A methionine in a loop of the bacterial REDY-like protein HapK lies at the heart of the site approached here by a nanobody. Around it, the target offers more loop residues, part of a helix and a stretch of strand.

Target sequence: MPKFKMLVLSNAVDARDEEFNRWYDEVHLRDVFRVPGVTGAERYRMRSGKGWKYLAIYELECDDPAAVERELMARAGTDAMQMTDAFDMQSFYMGSAELITPFRAA

Starting nanobody: QVQLVESGGGLVQAGGSLRLSCAASGIDFDSYVMAWYRQDPGKQRALVARIFLNWKPKYDDSVKGRFTISRDNAKNTVHLQMNSLKPEDTAVYYCNARSVFSVAQYWGQGTQVTVSS

Modelled complex:
């Protein structure tokens, strides 16, 4: 089964970071895990770069990451994946990448 | 090639209604945040309303309860129903599409809305 990463770069609406992070950690990650093919998740606060404050990285084990993205997008905003008003819809970006070279320190 | 074509603007008396339409081609609606912006002379464009998939639409506070954004996926069209219009709503209204998978953003040519007192 091929391995992919799906990344989501996002911001909270101004002054609503606590609400955004609580929703993400307590609600959203569980809903994303229900999407077939999602096998892991990590969340990060960006320490450098411009434009985004938060990064989510999902591990995908699937034949087609576009199908996982489509399923996630179809669920978002429904009862299956409720979205918070604290998520800045105007700035987020998402994409996926295929593992081509695993490399680890000896 | 993405194209956005607005229609439905015009002159209307205060208290009246208009329905703006934005016909979109060359995009997959499920991949784009669709929005209406307005522009007053000499000012930056300001968000009026936006819609994405099944997410709750968002509105500028000044139009809540009077304007409704909607989309028709079968026709690739976004609408703005503008009710209880006020002279302050007079502006050029622009359709906007922003991809969630890239940096791509597209604008229509704009449609004039004029509300007479």
């Amino acid at each position: 089964m091929p391995k992919f990463k799906m990344l989501v770069l996002s911001n909270a609406v101004d002054a609503r970071d606590e609400e955004f992070n609580r929703w993400y950690d307590e609600v959203h990650l569980r809903d994303v895990f229900r999407v077939p093919g999602v096998t892991g998740a990590e969340r990060y606060r960006m320490r450098s770069g411009k434009g985004w404050k938060y990064l989510a990285i999902y591990e995908l084990e699937c034949d087609d990451p576009a199908a996982v993205e489509r399923e996630l997008m179809a669920r978002a905003g429904t009862d299956a994946m409720q979205m918070t008003d604290a998520f800045d819809m105007q700035s987020f970006y998402m994409g996926s990448a295929e593992l081509i070279t695993p490399f680890r320190a000896a | 090639q993405v194209q956005l074509v607005e229609s439905g603007g015009g002159l209307v008396q205060a208290g009246g209604s208009l329905r703006l339409s934005c016909a979109a081609s060359g995009i997959d609606f499920d991949s784009y945040v669709m929005a209406w912006y307005r522009q007053d002379p000499g000012k930056q464009r300001a968000l009026v309303a936006r819609i994405f998939l099944n997410w709750k639409p968002k509105y500028d506070d000044s139009v809540k309860g009077r304007f409704t954004i909607s989309r028709d996926n079968a026709k690739n069209t976004v609408h703005l129903q503008m009710n209880s219009l006020k002279p302050e709503d007079t502006a050029v209204y622009y359709c906007n599409a922003r991809s969630v998978f890239s940096v791509a953003q597209y604008w229509g040519q704009g449609t004039q809305v004029t509300v007479s007192s």

All complexes described here are computer models, and the binding outcomes are predictions drawn from them rather than measurements. Residues are numbered sequentially along each chain, not by an antibody scheme.

That methionine, target Met89, initially meets all three of the binder's recognition loops, CDR1, CDR2 and CDR3. Each round makes one substitution in the baseline, the best binder so far, and compares the two.

Round 1. Binder Asn54, in CDR2, rests against target Thr78. Is N54G predicted to weaken or strengthen binding?

Result: Weaken, so Asn54 stays. The variant cannot be placed reliably on the target. Glycine may cost both the side-chain contact and some loop rigidity.

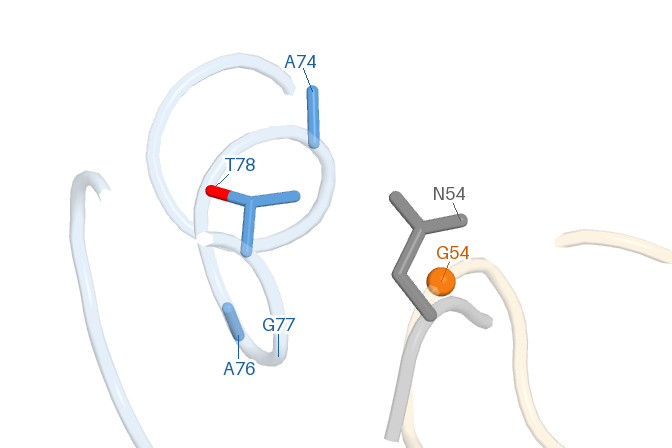
N54G near target Gly77 and Thr78, with the old side chain gray, the new one orange and target residues blue in all close-ups. The close-ups each come from a single predicted structure, whose polar contacts are dashed; a bond that most other predictions lack is treated as absent in the text.

Round 2. Binder Trp55, in CDR2, touches target Ala76, Gly77, Met83, Phe87 and Met89. Were the binder to carry W55M, how would it fare against the baseline?

Result: Likely better, and W55M is carried forward. Met55 keeps the contacts with Ala76, Met83 and Met89. A flexible hydrophobic chain may settle more easily here in this version of the binder, though the contacts alone do not explain the gain.

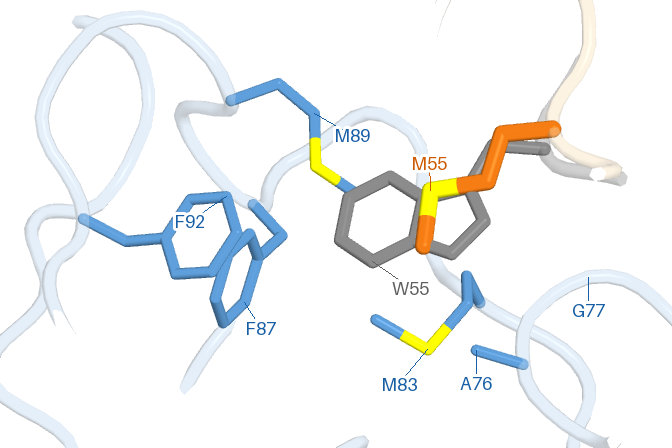
W55M among target Ala76, Met83, Phe87 and Met89.

Round 3. Binder Arg98, in CDR3, hydrogen-bonds to the backbone of target Met89, Gln90 and Phe92 and leans on Ser91. Would the R98S variant outcompete the baseline?

Result: No, it is predicted to lose by a wide margin, and Arg98 stays. No dependable binding arrangement emerges. Serine is probably too short to reach the backbone that arginine holds.

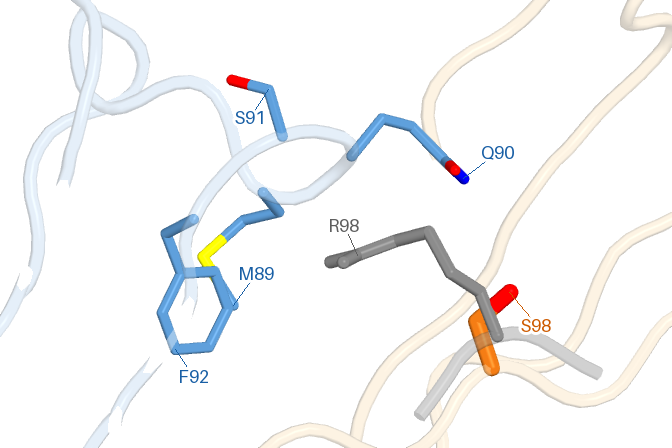
R98S beside target Met89, Gln90, Ser91 and Phe92.

Round 4. Binder Val33, in CDR1, only grazes target Met89 and Gln90. Does V33I weaken or strengthen predicted binding?

Result: Neither; it is steady, and Val33 remains. Isoleucine reaches target Phe92, so there seems to be room for an extra methyl group but little reward for it.

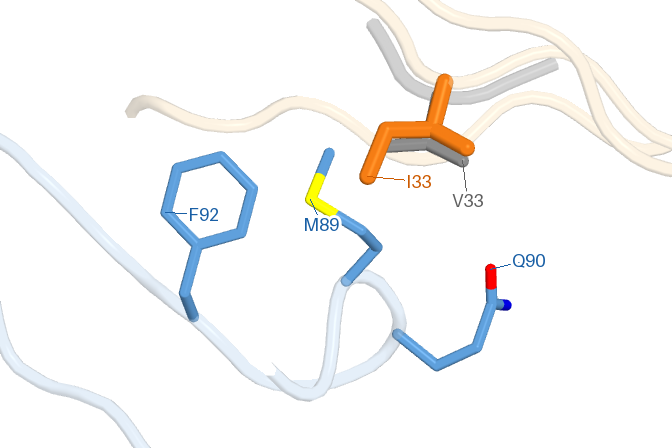
V33I near target Met89, Gln90 and Phe92.

Round 5. Binder Lys58, in CDR2, has no lasting contact with the target. How would a binder with K58Q fare relative to the baseline?

Result: Likely better, and K58Q joins W55M in the baseline. Gln58 lies against target Met89. A neutral amide may sit more comfortably beside this loop than a charged lysine, which is costly to pull out of water.

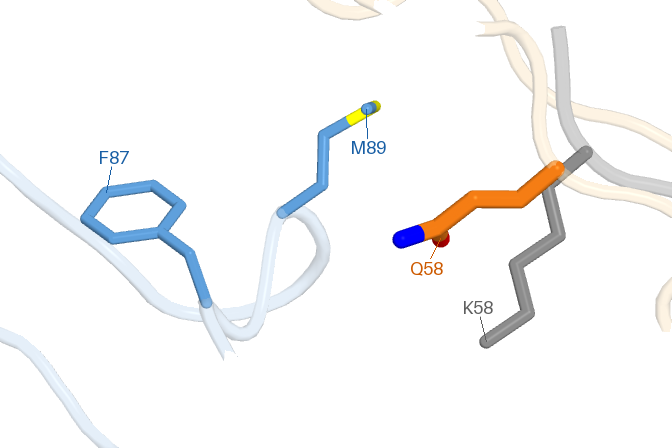
K58Q beside target Phe87 and Met89.

Round 6. Binder Phe52, in CDR2, nestles against target Met89 and Phe92. Would the F52P variant beat the baseline to the target?

Result: No, it is expected to fall far behind, and it is dropped. Its position on the target is uncertain. Losing the large hydrophobic ring is the likely cause, and proline may also distort the backbone.

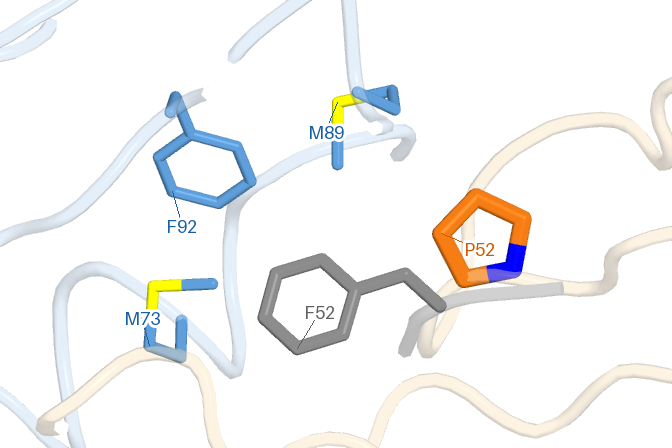
F52P near target Met73, Met89 and Phe92.

Round 7. Binder Arg98 still bonds to the backbone of target Met89, Gln90 and Phe92. Does R98Q weaken or strengthen binding in the model?

Result: It greatly weakens predicted binding, so Arg98 stays. Gln98 keeps no consistent hold on the target. Glutamine can donate hydrogen bonds, but apparently lacks the reach or charge of arginine's guanidinium group.

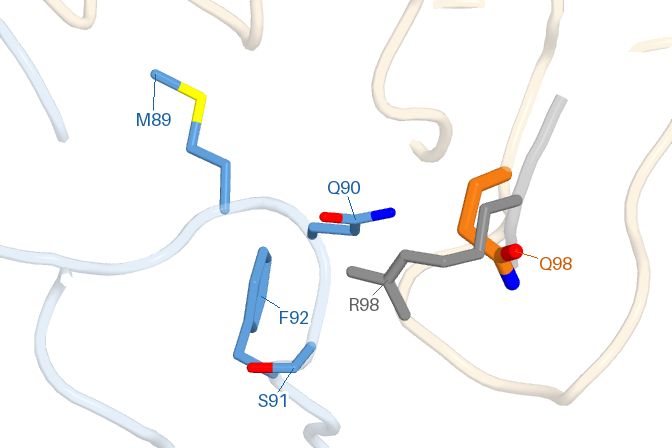
R98Q alongside target residues Met89 through Phe92.

Round 8. R98H puts a ring in place of the same binder arginine and its bonds to the target backbone. How would this variant compare with the baseline?

Result: Likely worse, and it is not kept. His98 hydrogen-bonds to target Tyr93 instead. That bond may offer some compensation, but seemingly cannot replace the grip on the loop.

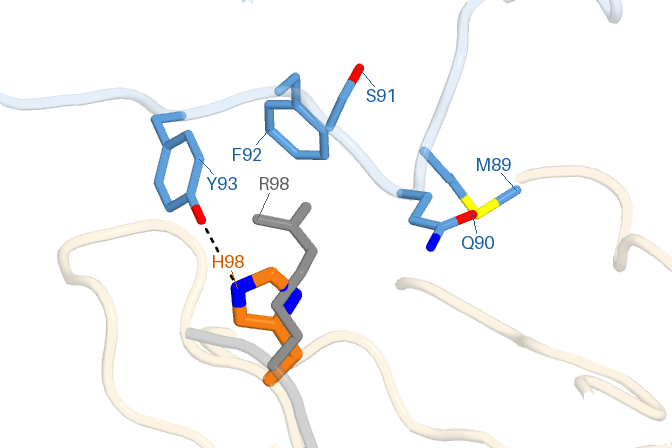
R98H with target residues Met89 through Tyr93.

Round 9. Binder Ser102, in CDR3, just brushes target Tyr93. Would the S102Y variant outcompete the baseline?

Result: Plausibly not; they look evenly matched in the models, and Ser102 stays. Tyrosine makes equally faint contact with Tyr93, suggesting that this position lies at the fringe of the interface.

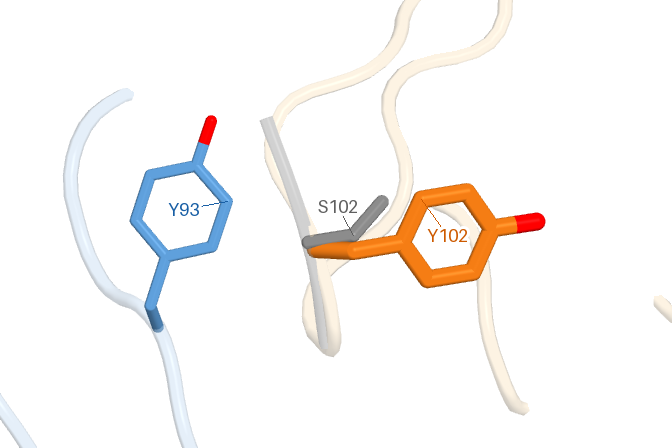
S102Y near target Tyr93.

Round 10. Binder Gln58 rests on target Met89. Is Q58L expected to weaken or strengthen binding?

Result: Weaken, so Gln58 is retained. Leu58 finds no stable contact, although elsewhere binder Leu47 now meets target Gln90 and binder Phe52 meets target Met73. Being uncharged seems insufficient at position 58; the polar amide probably matters too.

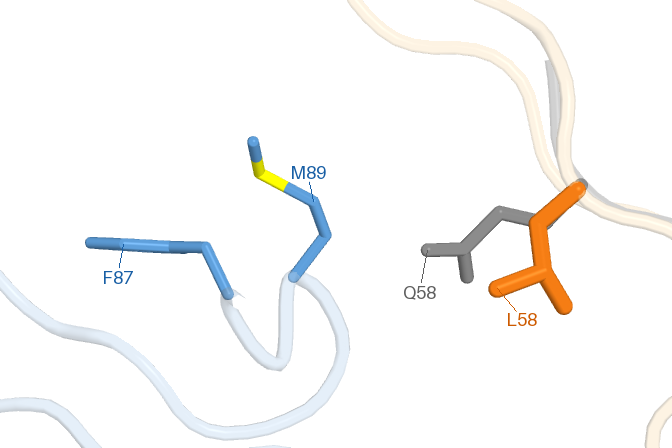
Q58L beside target Phe87 and Met89.

Round 11. Binder Arg50, in CDR2, presses against target Met89 and Gln90 and hydrogen-bonds to the latter. Were the binder to carry R50I, how would it fare?

Result: Likely far better than the baseline, which now takes on R50I. Ile50 touches both residues without the hydrogen bond. Elsewhere, binder Val33 gains contact with target Phe92, binder Leu47 meets target Gln90, and binder Gln58 bonds to the backbone of target Asp85. Replacing a long, charged chain with a compact hydrophobic one may let the surrounding surfaces fit more closely, outweighing the lost bond.

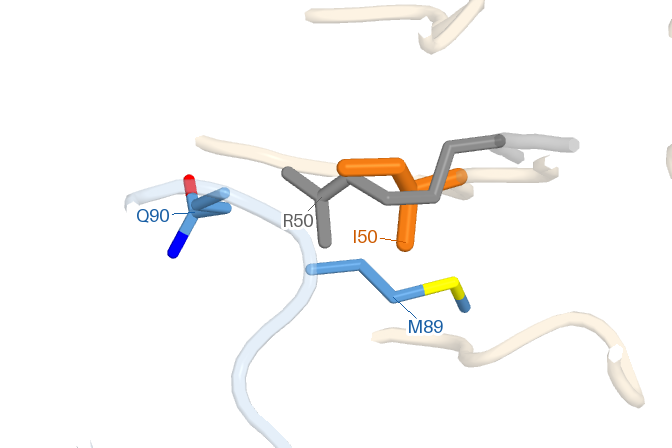
R50I beside target Met89 and Gln90.

Round 12. In this baseline, binder Phe52 lies against target Met73 and Phe92. Would the F52R variant win a contest with the baseline?

Result: No, it is predicted to lose heavily, and Phe52 stays. The models yield no trustworthy complex. Arginine supplies bulk, but its charge is probably unwelcome among these nonpolar side chains.

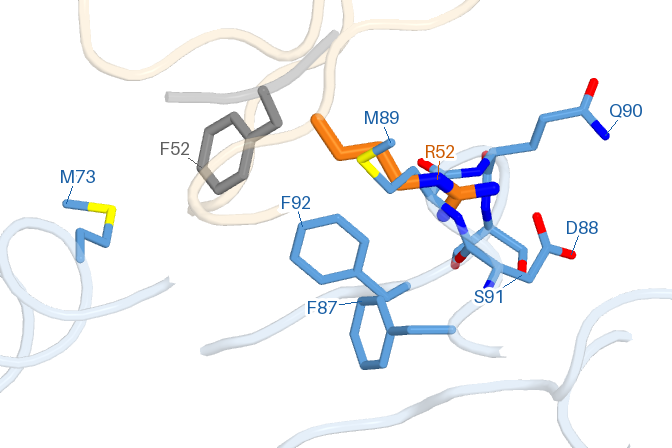
F52R, laid onto the earlier design's pose, near target Met73, Met89 and Phe92.

Round 13. Binder Arg98 holds the backbone of target Met89, Gln90 and Phe92 and touches Ser91. Does R98I weaken or strengthen computed binding?

Result: It weakens it sharply and is discarded. Ile98 only skims target Gln90, while binder Val33 picks up contact with target Met89. Isoleucine's side chain cannot form hydrogen bonds, which probably explains why an exchange that helps at position 50 is so costly here.

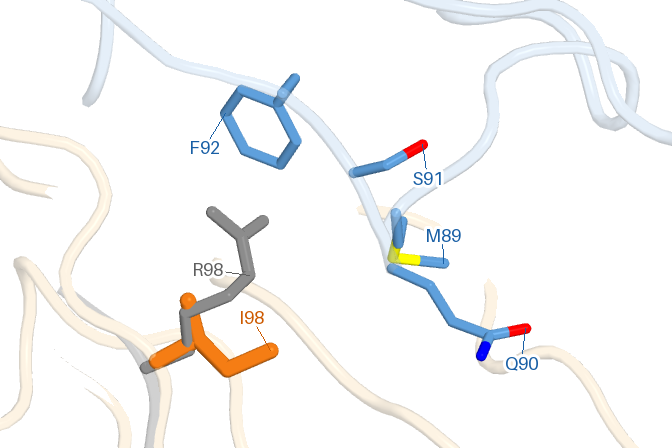
R98I alongside target Met89, Gln90, Ser91 and Phe92.

Round 14. F52D places a short acidic side chain where binder Phe52 meets target Met73 and Phe92. How would this binder fare against the baseline?

Result: Likely far worse, leaving Phe52 in place. No convincing placement is found. As with proline and arginine, the missing aromatic surface may be to blame, here compounded by the cost of burying a carboxylate.

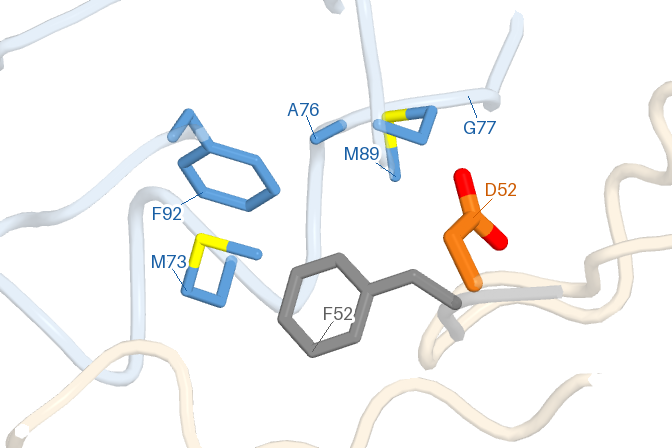
F52D near target Met73, Met89 and Phe92.

Round 15. Binder Leu53, in CDR2, contacts Met73 on the target's helix. Would the L53T variant outcompete the baseline?

Result: Plausibly not; the predictions are about level, so Leu53 remains. Threonine still reaches Met73, which suggests that a smaller, partly polar side chain is enough for this contact.

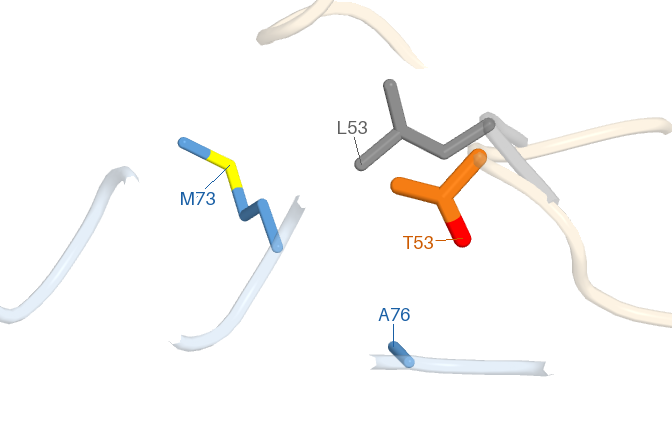
L53T beside target Met73 and Ala76.

Round 16. Binder Met55 sits against target Met83, Phe87 and Met89. Does M55W, which restores the starting residue, weaken or strengthen predicted binding?

Result: Neither; it holds steady, and Met55 stays. Tryptophan adds target Ala76 and Phe92 to those contacts, but binder Gln58 loses its bond to the backbone of target Asp85, and the effects may cancel. Methionine's advantage in round 2 thus seems to depend on its surroundings, since binder positions 50 and 58 now differ.

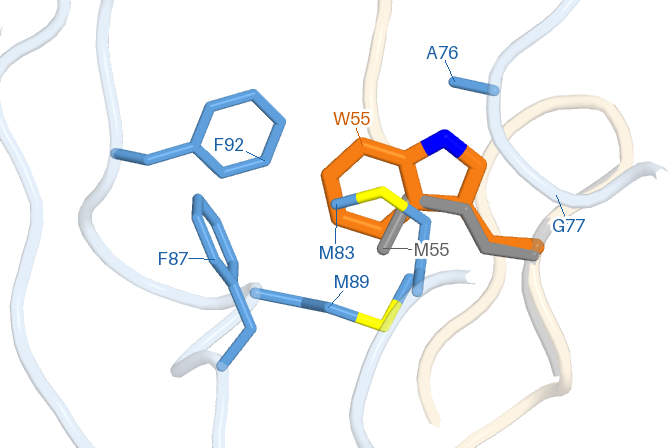
M55W among target Ala76, Met83, Phe87, Met89 and Phe92.

Round 17. Binder Gln58 hydrogen-bonds to the backbone of target Asp85 and Phe87 and touches Met89. With Q58E, how would the binder compare with the baseline?

Result: Likely much worse, so Gln58 is kept. The variant has no well-defined position on the target. Glutamate has nearly the same shape, but it cannot donate hydrogen bonds to backbone carbonyls and may also be repelled by Asp85.

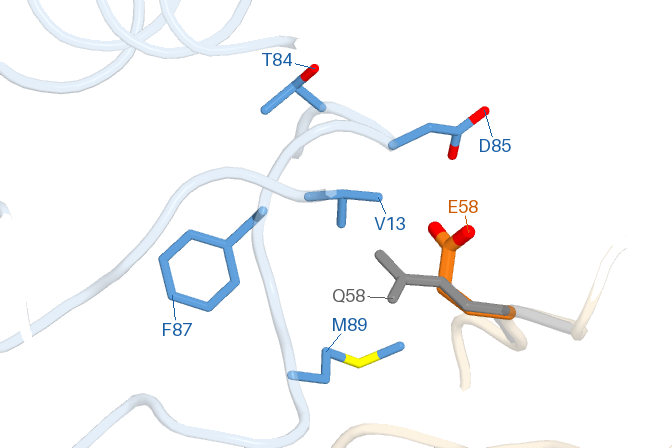
Q58E, laid onto the earlier design's pose, near target Asp85, Phe87 and Met89.

Round 18. Binder Ser102 remains in glancing contact with target Tyr93. Would the S102T variant outcompete the baseline?

Result: Plausibly not; they are predicted to be on par, and the baseline is unchanged. Threonine also hardly reaches Tyr93, again suggesting that this side chain contributes little.

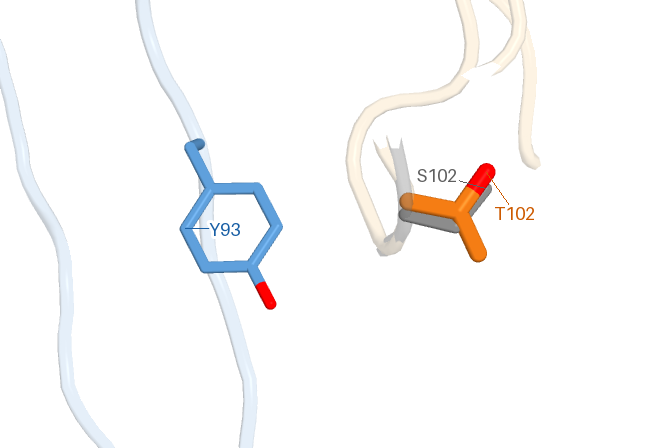
S102T near target Tyr93.

The best design overall carries R50I, W55M and K58Q, all in CDR2. It is predicted to bind far better than the starting nanobody, and its interface is modelled with confidence.

Final sequence: QVQLVESGGGLVQAGGSLRLSCAASGIDFDSYVMAWYRQDPGKQRALVAIIFLNMKPQYDDSVKGRFTISRDNAKNTVHLQMNSLKPEDTAVYYCNARSVFSVAQYWGQGTQVTVSS

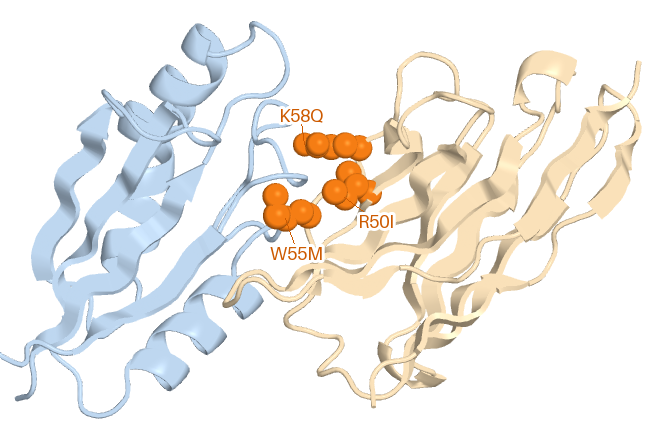
The whole final complex, with the target pale blue, the binder pale orange and the side chains that differ from the start as orange spheres.

The predictions favor a binder that covers HapK's hydrophobic Met73, Met83, Phe87, Met89 and Phe92 while hydrogen-bonding to the nearby loop backbone. Binder Arg98 and Phe52 appear to anchor this arrangement, the first as a long hydrogen-bond donor and the second as a nonpolar aromatic ring. Every replacement tried at either position is predicted to weaken binding, usually severely.

Around these anchors, the models prefer compact, hydrophobic isoleucine to arginine at binder position 50, and a neutral amide at 58 that can bond to the target backbone. Position 55 is well served by a sizeable hydrophobic residue, with methionine and tryptophan about equal once Ile50 and Gln58 are present. Positions 33, 53 and 102 accept the substitutions tried without benefit. Binder Tyr37 bonds to target Gln90, and binder Val100 and Phe101 engage the target strand at Tyr93 and Met94, but their importance is untested.

The predictions argue against charge or proline at binder position 52, shorter side chains at 98, glycine at 54, and lysine, leucine or especially glutamate at 58.